User: I'd like to understand what improves a binder against a putative phage head-tail adaptor protein. These are the sequences.
Target: MNIGKMRHRIALKKPIIGEDVGFGSVIEWKNVGSVWAEFLKQRITPSAIIGDGTAVLITQGIRIRPREIEKGWHVEENGRTYKVIDVDRSDPAVYVLTTEAVET
Starting binder: SRMMRRIDRTERKLRRLLRELRKAKSLKEMIRILRKMAKELARLLRAFEKQYGDKQLVRAIRRIMKNAFISTAREAERTVDKILNILRQAVRNQ

Modelled complex:
């Protein structure tokens, strides 16, 4: 594995189901630490549901060293937030996160 | 109709609150605004139930509210839109 390509410092945020406000539960984001990461080339794919008004899906691949991370967590870098939608753990030396940008 | 006008008034109040929510700078401020939105929806649901007696629909909407997870103003907006659409459709079917 080429550690030298892990040039991005990212913060990891775990979703904690927080206070019920009578209009659902607010998600509180717990910072569980920062790690080095490699950002892969963004992928632009057609929506899996063609014709529903969603033209494309843009995903950001992110490689990190193995550690606790789950679908639904957030990755933050330079004011940008990405939601983890899949974690590929097939390589024991590196996890590959599939993420999508979160609208603010 | 009288209920439709009430739904429209509630929507206007909710849209103002959504604008405030988009500007919120803290979790505390976000919670405060969401609680105000919850009060407006609860008032609308009580009025709807009183006028039509449709307890099943009101329970279904309360379930939507209970099951929502809100971390952004856009998520709150989608939940509001869903609830208002259900209520308007129910009024139209009266």
């Amino acid at each position: 594995m080429n550690i030298g390509k892990m040039r991005h410092r990212i913060a990891l945020k775990k979703p904690i189901i927080g206070e019920d406000v009578g209009f659902g539960s607010v998600i509180e984001w717990k910072n569980v630490g920062s790690v080095w990461a490699e950002f892969l080339k963004q992928r632009i794919t057609p929506s899996a549901i063609i014709g529903d008004g969603t033209a494309v899906l843009i995903t950001q691949g992110i490689r990190i060293r193995p550690r606790e991370i789950e679908k639904g967590w957030h990755v933050e870098e330079n004011g940008r937030t990405y939601k983890v939608i899949d974690v590929d753990r097939s390589d024991p030396a590196v996890y590959v996160l599939t993420t999508e940008a979160v609208e603010t | 109709s009288r209920m439709m006008r009430r739904i429209d008034r509630t929507e206007r109040k909710l849209r103002r609150l959504l604008r405030e929510l988009r500007k919120a700078k803290s979790l505390k401020e976000m919670i405060r605004i969401l609680r105000k939105m919850a009060k407006e929806l609860a008032r609308l649901l009580r009025a709807f139930e009183k006028q039509y007696g449709d307890k099943q629909l009101v329970r279904a909407i309360r379930r939507i509210m209970k099951n929502a997870f809100i971390s952004t103003a856009r998520e709150a907006e989608r939940t509001v839109d869903k609830i208002l659409n259900i209520l308007r459709q129910a009024v139209r079917n009266q």
Where does the binder sit, and what holds it there?

Reply: Structures and verdicts alike are computed: they give a prediction model's view of the interface, not a laboratory result. In that view, the binder covers target strands around Ile17, Glu19 and Ser25 to Trp29, plus the loop from Asp20 to Gly24. Target Phe23 is the hub, surrounded by binder Leu34, Met37, Ala38, Leu41, Met65, Thr79 and Val80. Binder Phe69, in the loop before helix 4, lies against target Ile17, Ser25 and Ile27. At the edges, binder Arg35 pairs with target Glu19 and binder Arg74 with target Glu103.

User: Briefly: L41P, M65I, I70R and T79S together, and binding?

Reply: In the starting design, Leu41, Met65 and Thr79 all touch target Phe23. The backbones of Met65 and Ile70 also hydrogen-bond to the target, at Gly24 and at Ser25 and Ile27. The four mutations are predicted to impair binding, so the start remains the best design so far. The model finds no reliable placement for the new residues. Proline inside helix 2 is a likely culprit, since it disrupts helices, but the four can't be separated.

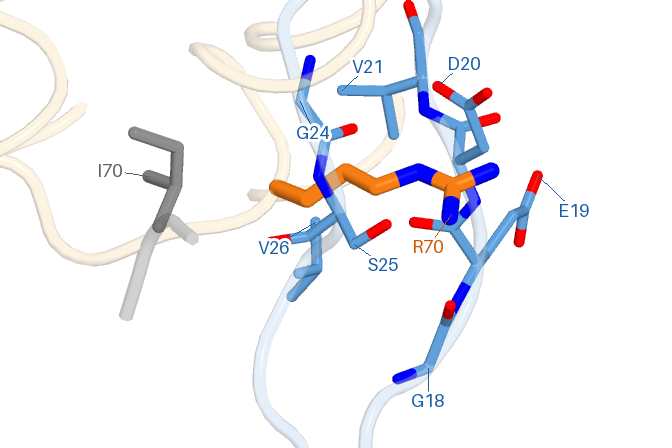
I70R laid onto the earlier design's pose, with the old side chain gray, the new one orange and target residues including Glu19, Gly24 and Ser25 blue. These views use one predicted model apiece and draw its polar contacts as dashes; the discussion ignores those that don't recur across predictions.

User: Could I trouble you to assess whether T72N turns this into a better or a worse binder?

Reply: Thr72 sits in the loop before helix 4 and has no steady contact with the target. Neither, by prediction: the candidate stays comparable, and the mutation isn't carried forward. Asn72 finds no steady partner either, and Ile31 loses its contact with target Glu19. A polar residue replacing another where little is touched probably changes little.

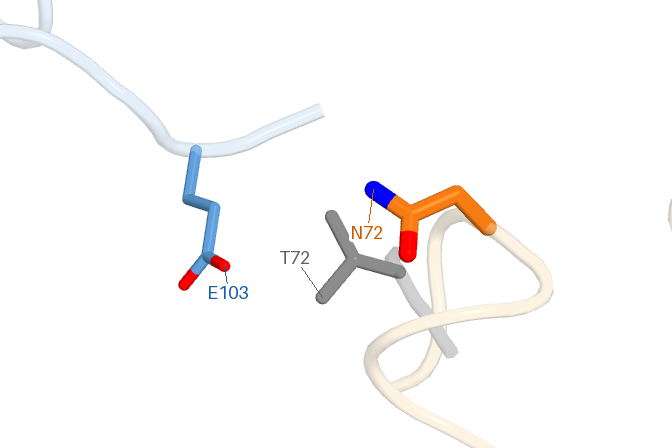
T72N, with target Glu103.

User: Would swapping the best design so far for the I70N, I83F variant improve the predicted hit?

Reply: Ile70 contributes backbone hydrogen bonds to target Ser25 and Ile27, while Ile83, on helix 4, only grazes target Phe23. No, the model expects a setback, and the start stays in place. Neither new residue gets a dependable position. Asn70 may suit the loop poorly because it gives up a greasy side chain, but I83F could equally be to blame.

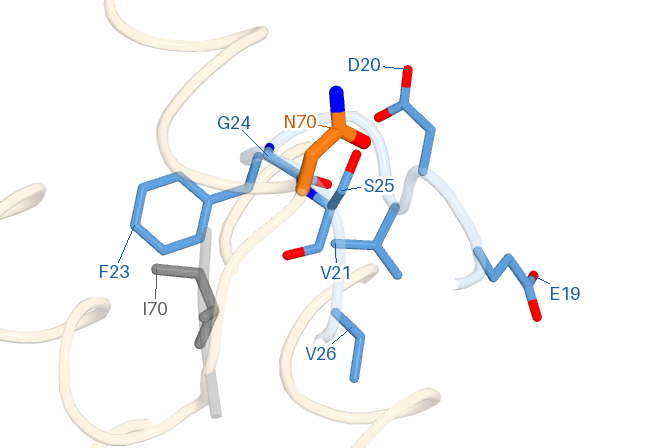
I70N laid onto the earlier design's pose, near target Phe23, Gly24 and Ser25.

User: Briefly: R35Y and binding?

Reply: Arg35, on helix 2, forms a salt bridge with target Glu19 and lies against target Val21. The mutation impairs predicted binding, so Arg35 stays. The model can't place Tyr35 with confidence. This is a single mutation, so the loss belongs to it: tyrosine has no positive charge to offer Glu19, which probably matters here.

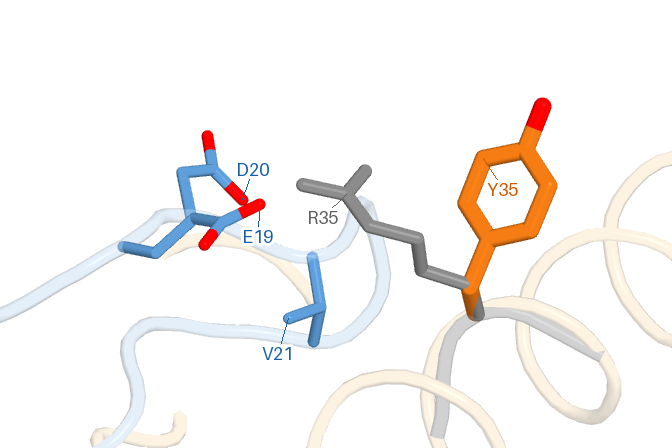
R35Y laid onto the earlier design's pose, near target Glu19, Asp20 and Val21.

User: Could I trouble you to assess F69Y with S71R: a better binder or a worse one?

Reply: Phe69 nestles against target Ile17, Ser25 and Ile27, and its loop neighbor Ser71 also touches Ile27. A worse binder, according to the model, and the start is kept. Neither replacement settles credibly. Tyrosine would bring a polar hydroxyl to a largely greasy patch, and arginine a bulky charge; which one hurts is unresolved.

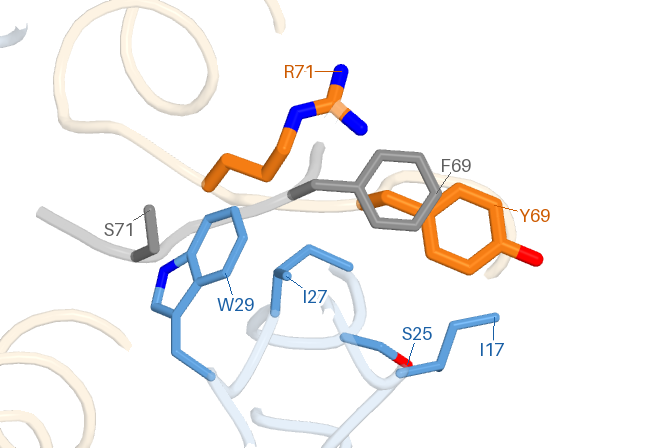
F69Y and S71R, near target Ile17, Ser25, Ile27 and Trp29.

User: Would L27E improve on the best design so far?

Reply: Leu27, near the start of helix 2, rests against target Glu28. No, it's a predicted setback, and Leu27 remains. Glu27 has no trustworthy placement. The likely reason is charge: the mutation sets one acidic side chain facing another.

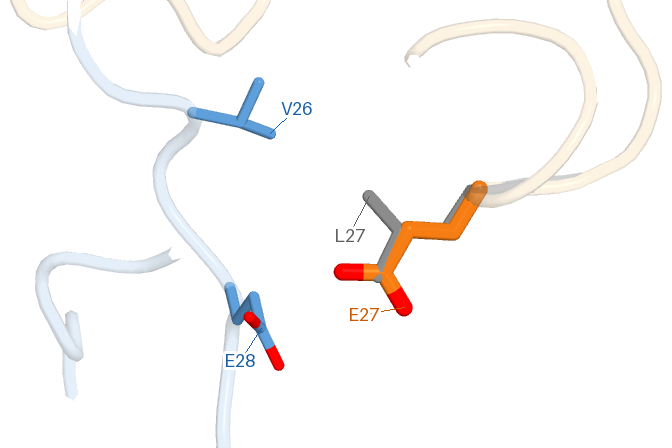
L27E laid onto the earlier design's pose, near target Val26 and Glu28.

User: Briefly: L27I, L34M, K66I and F69N, and binding?

Reply: Leu27 touches target Glu28, Leu34 touches Val21 and Phe23, Lys66 grazes Gly24, and Phe69 covers Ile17, Ser25 and Ile27. Together the mutations impair predicted binding, and none is kept. The model is unsure where any of the four goes. F69N is the most drastic, trading a large aromatic ring for a small polar group, though the bundle doesn't prove it responsible.

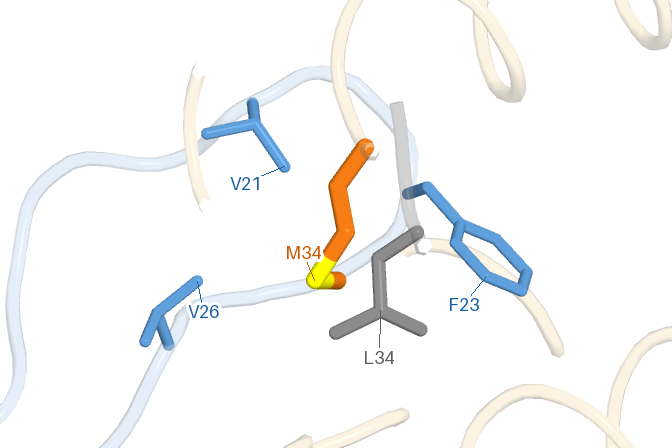
L34M, near target Val21, Phe23 and Val26.

User: Could I trouble you to assess whether A38L gives a better or a worse binder?

Reply: Ala38, on helix 2, sits close against target Gly22 and Phe23. A worse binder, the model says, so alanine stays. Leu38 gets no convincing position. Leucine is greasy too, so the problem is probably its size in a tight spot.

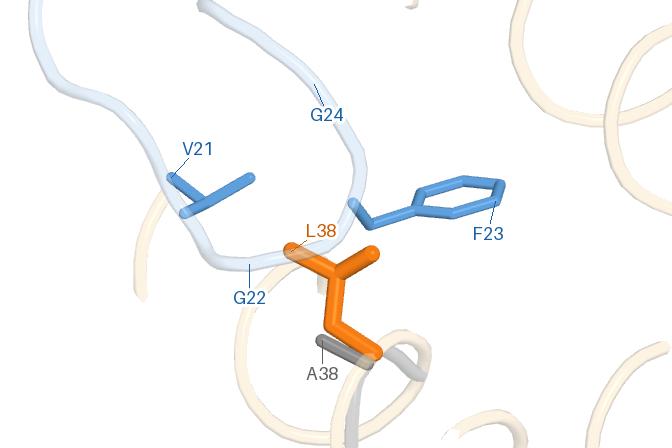
A38L laid onto the earlier design's pose, near target Val21, Gly22, Phe23 and Gly24.

User: Would swapping in E75D improve the predicted hit?

Reply: Glu75, on helix 4, has no steady target contact. Yes, an improvement by prediction, so Asp75 is carried forward in a new best design. It now forms a salt bridge with target Lys83. Both residues are acidic, so charge alone can't explain the gain; aspartate's shorter side chain may simply fit better.

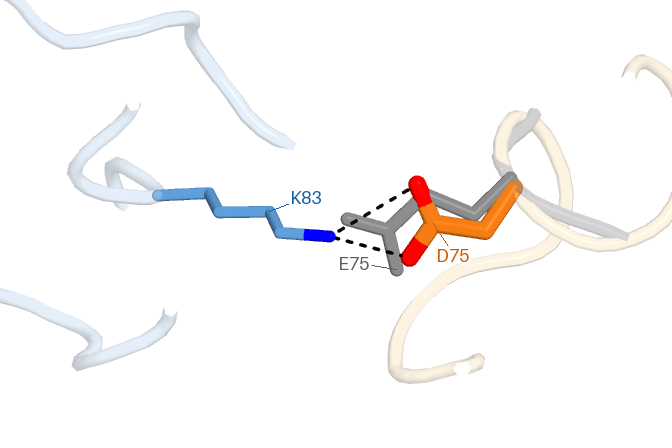
E75D, with the old binder laid onto the new pose, near target Lys83.

User: Briefly: L27N, now on the E75D design, and binding?

Reply: Leu27 here touches target Ile27 and Glu28. The mutation impairs predicted binding, and the E75D design remains the best. Asn27 only brushes target Val26 and Glu28. It avoids the acidic clash expected of glutamate, but its smaller, polar side chain seems to give up greasy contact without adequate return.

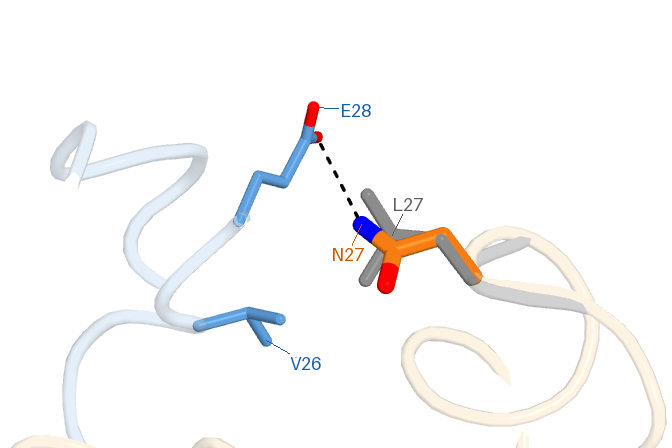
L27N, with the old binder laid onto the new pose, near target Val26 and Glu28.

User: Could I trouble you to assess A38G: better or worse?

Reply: Ala38 still lies against target Gly22 and Phe23. A better binder, the model predicts, so Gly38 joins Asp75 in the best design so far. Gly38 itself only skims target Val21 and Phe23, but contacts appear elsewhere: Ile70 with Gly24, Ser71 with Trp29 through a hydrogen bond, and Arg74 with Glu103 through a salt bridge. Arg35 loses touch with Val21. With leucine disfavored here, the gain suggests that a small residue lets the surfaces fit together better.

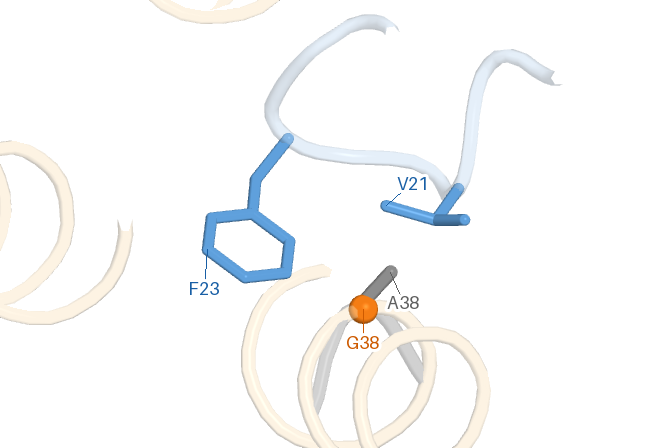
A38G, with the old binder laid onto the new pose, near target Val21 and Phe23.

User: Would adding I31R and M65Y improve on that?

Reply: Ile31 lightly touches target Glu19, Val21 and Val26. Met65 covers Phe23, and its backbone hydrogen-bonds to Gly24. No, a predicted setback; both mutations are dropped. Yet Arg31 gains a salt bridge with Glu19, and Tyr65 keeps the backbone bond while touching Gly22 and Phe23. Meanwhile, Phe69 loses Ser25 and Ile70 loses Gly24. Perhaps the bulkier side chains disturb that loop, at a cost the new salt bridge doesn't cover.

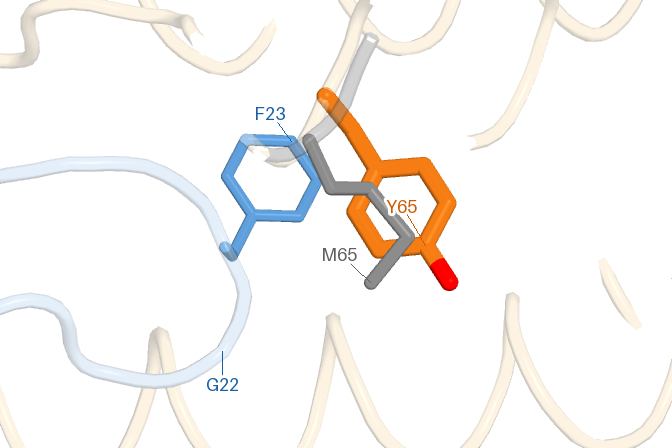
M65Y, near target Gly22 and Phe23.

User: Briefly: L34I and K82E, and binding?

Reply: Leu34 packs against target Val21 and Phe23; Lys82, on helix 4, has no steady contact. The pair impairs predicted binding severely, and the A38G design stays the best. Neither new residue is placed reliably. The contacts don't explain so large a drop: isoleucine resembles leucine, and Lys82 wasn't touching the target.

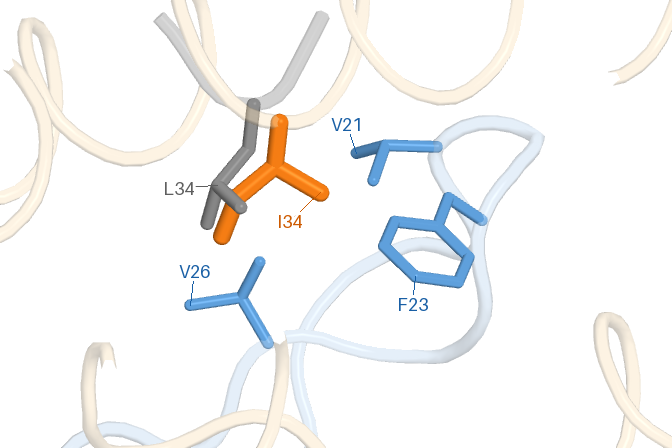
L34I, near target Val21, Phe23 and Val26.

User: Could I trouble you to assess L27N again, this time paired with L34K?

Reply: Leu27 touches target Glu28, and Leu34 touches Val21 and Phe23. A better binder, by prediction, so both mutations are carried forward. The pose shifts. Asn27 now hydrogen-bonds to the backbone of target Ile27, while Lys34 keeps its predecessor's contacts and adds a hydrogen bond to the backbone of Ser25. Lysine probably works because its long chain can pack while its charged end finds a polar partner. L27N looked unfavorable alone before A38G, so its benefit seems to depend on context.

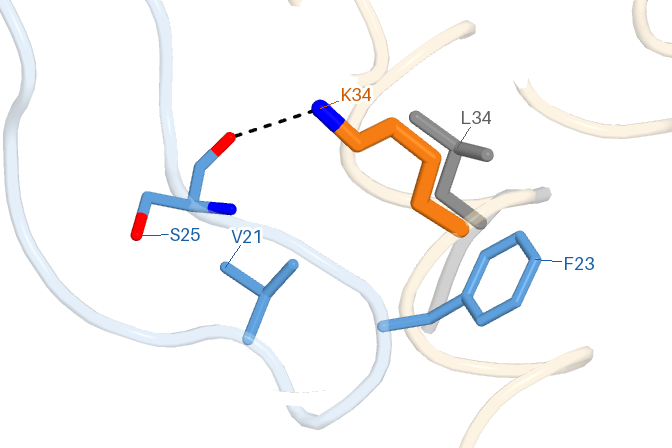
L34K, with the old binder laid onto the new pose, near target Val21, Phe23 and Ser25.

User: Would adding K28R, I61V, I64R and D81N improve the hit further?

Reply: Lys28, Ile61 and Ile64 have no steady target contact, and Asp81 barely grazes Ile50. Yes, a predicted improvement, and all four are carried forward. The contacts don't say why: the first three replacements still touch nothing steadily, Asn81 grazes Ile50 as before, and Asp75 even loses some packing against Lys83. An effect within the binder itself is possible, but no single mutation can take the credit.

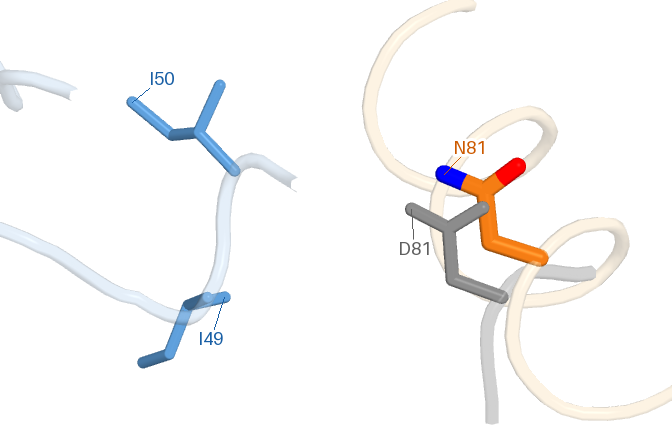
D81N, near target Ile49 and Ile50.

User: Briefly: F69L and K82P, and binding?

Reply: Phe69 now reaches target Pro15, Ile17, Ile27, Gly72 and Lys83, whereas Lys82 has no steady contact. The pair impairs predicted binding by a wide margin, and the best design so far is unchanged. Neither residue finds a believable position. Proline may disrupt helix 4, and leucine lacks the aromatic ring; this pair can't tell them apart.

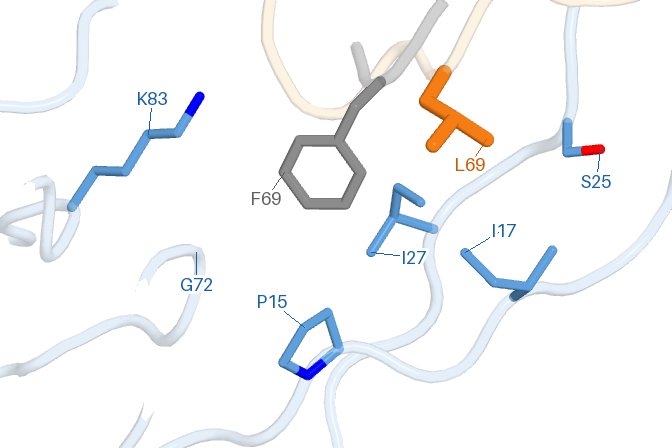
F69L, near target Pro15, Ile17, Ser25, Ile27, Gly72 and Lys83.

User: Could I trouble you to assess F69L by itself, then?

Reply: Phe69 has the same five target neighbors. A much worse binder, the model predicts, so phenylalanine stays. Leu69 isn't placed confidently either. Here the loss is isolated: leucine is greasy but smaller and not aromatic, so this pocket probably needs the full ring.

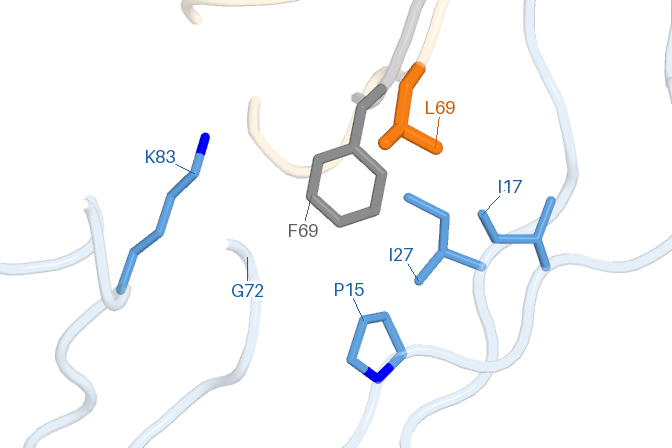
F69L alone, near target Pro15, Ile17, Ile27, Gly72 and Lys83.

User: Which design ends up best overall?

Reply: The one that gained K28R, I61V, I64R and D81N on top of E75D, A38G, L27N and L34K. It is predicted to be far better than the start, with a confidently modelled interface.
Final binder: SRMMRRIDRTERKLRRLLRELRKAKSNREMIRIKRKMGKELARLLRAFEKQYGDKQLVRAVRRRMKNAFISTARDAERTVNKILNILRQAVRNQ

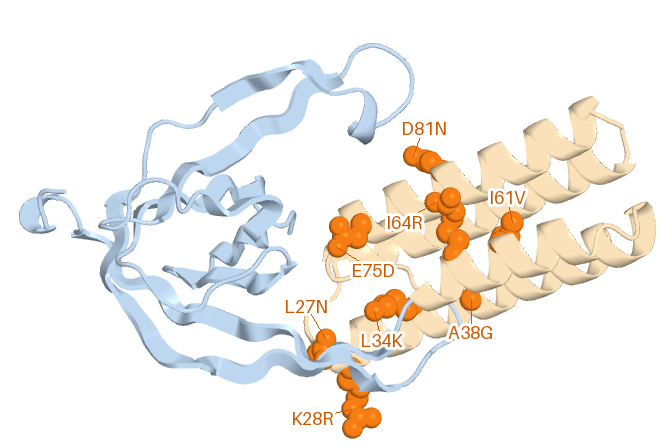
The whole final complex, with the target pale blue, the binder pale orange and the side chains that differ from the start as orange spheres.

User: So what does this target want from a binder?

Reply: The predictions favor a large aromatic at position 69, and phenylalanine is the clearest case: leucine alone fails badly, while tyrosine and asparagine fail only in bundles. Around target Phe23, they favor a snug, mostly greasy surface from Met37, Leu41, Ala76, Thr79 and Val80, with something very small at 38: glycine over alanine, and alanine over leucine.

Charge should match the target's. Keep Arg35 for Glu19, and a short acid at 75 for Lys83. Arg22, Arg74 and Arg78 face Glu100 or Glu103 in the final model, though no mutation tests them. Avoid an acid at 27, close to Glu28. Asn27 with Lys34 works as a pair, reaching the target's backbone, but their separate shares are unknown.

Be cautious with the backbone contacts near Met65 and Ile70, since every bundle that changes either is predicted to be worse. Be wary, too, of proline within the helices, though it was never tested alone. Finally, a new salt bridge isn't enough if nearby contacts slip, as the I31R and M65Y candidate suggests.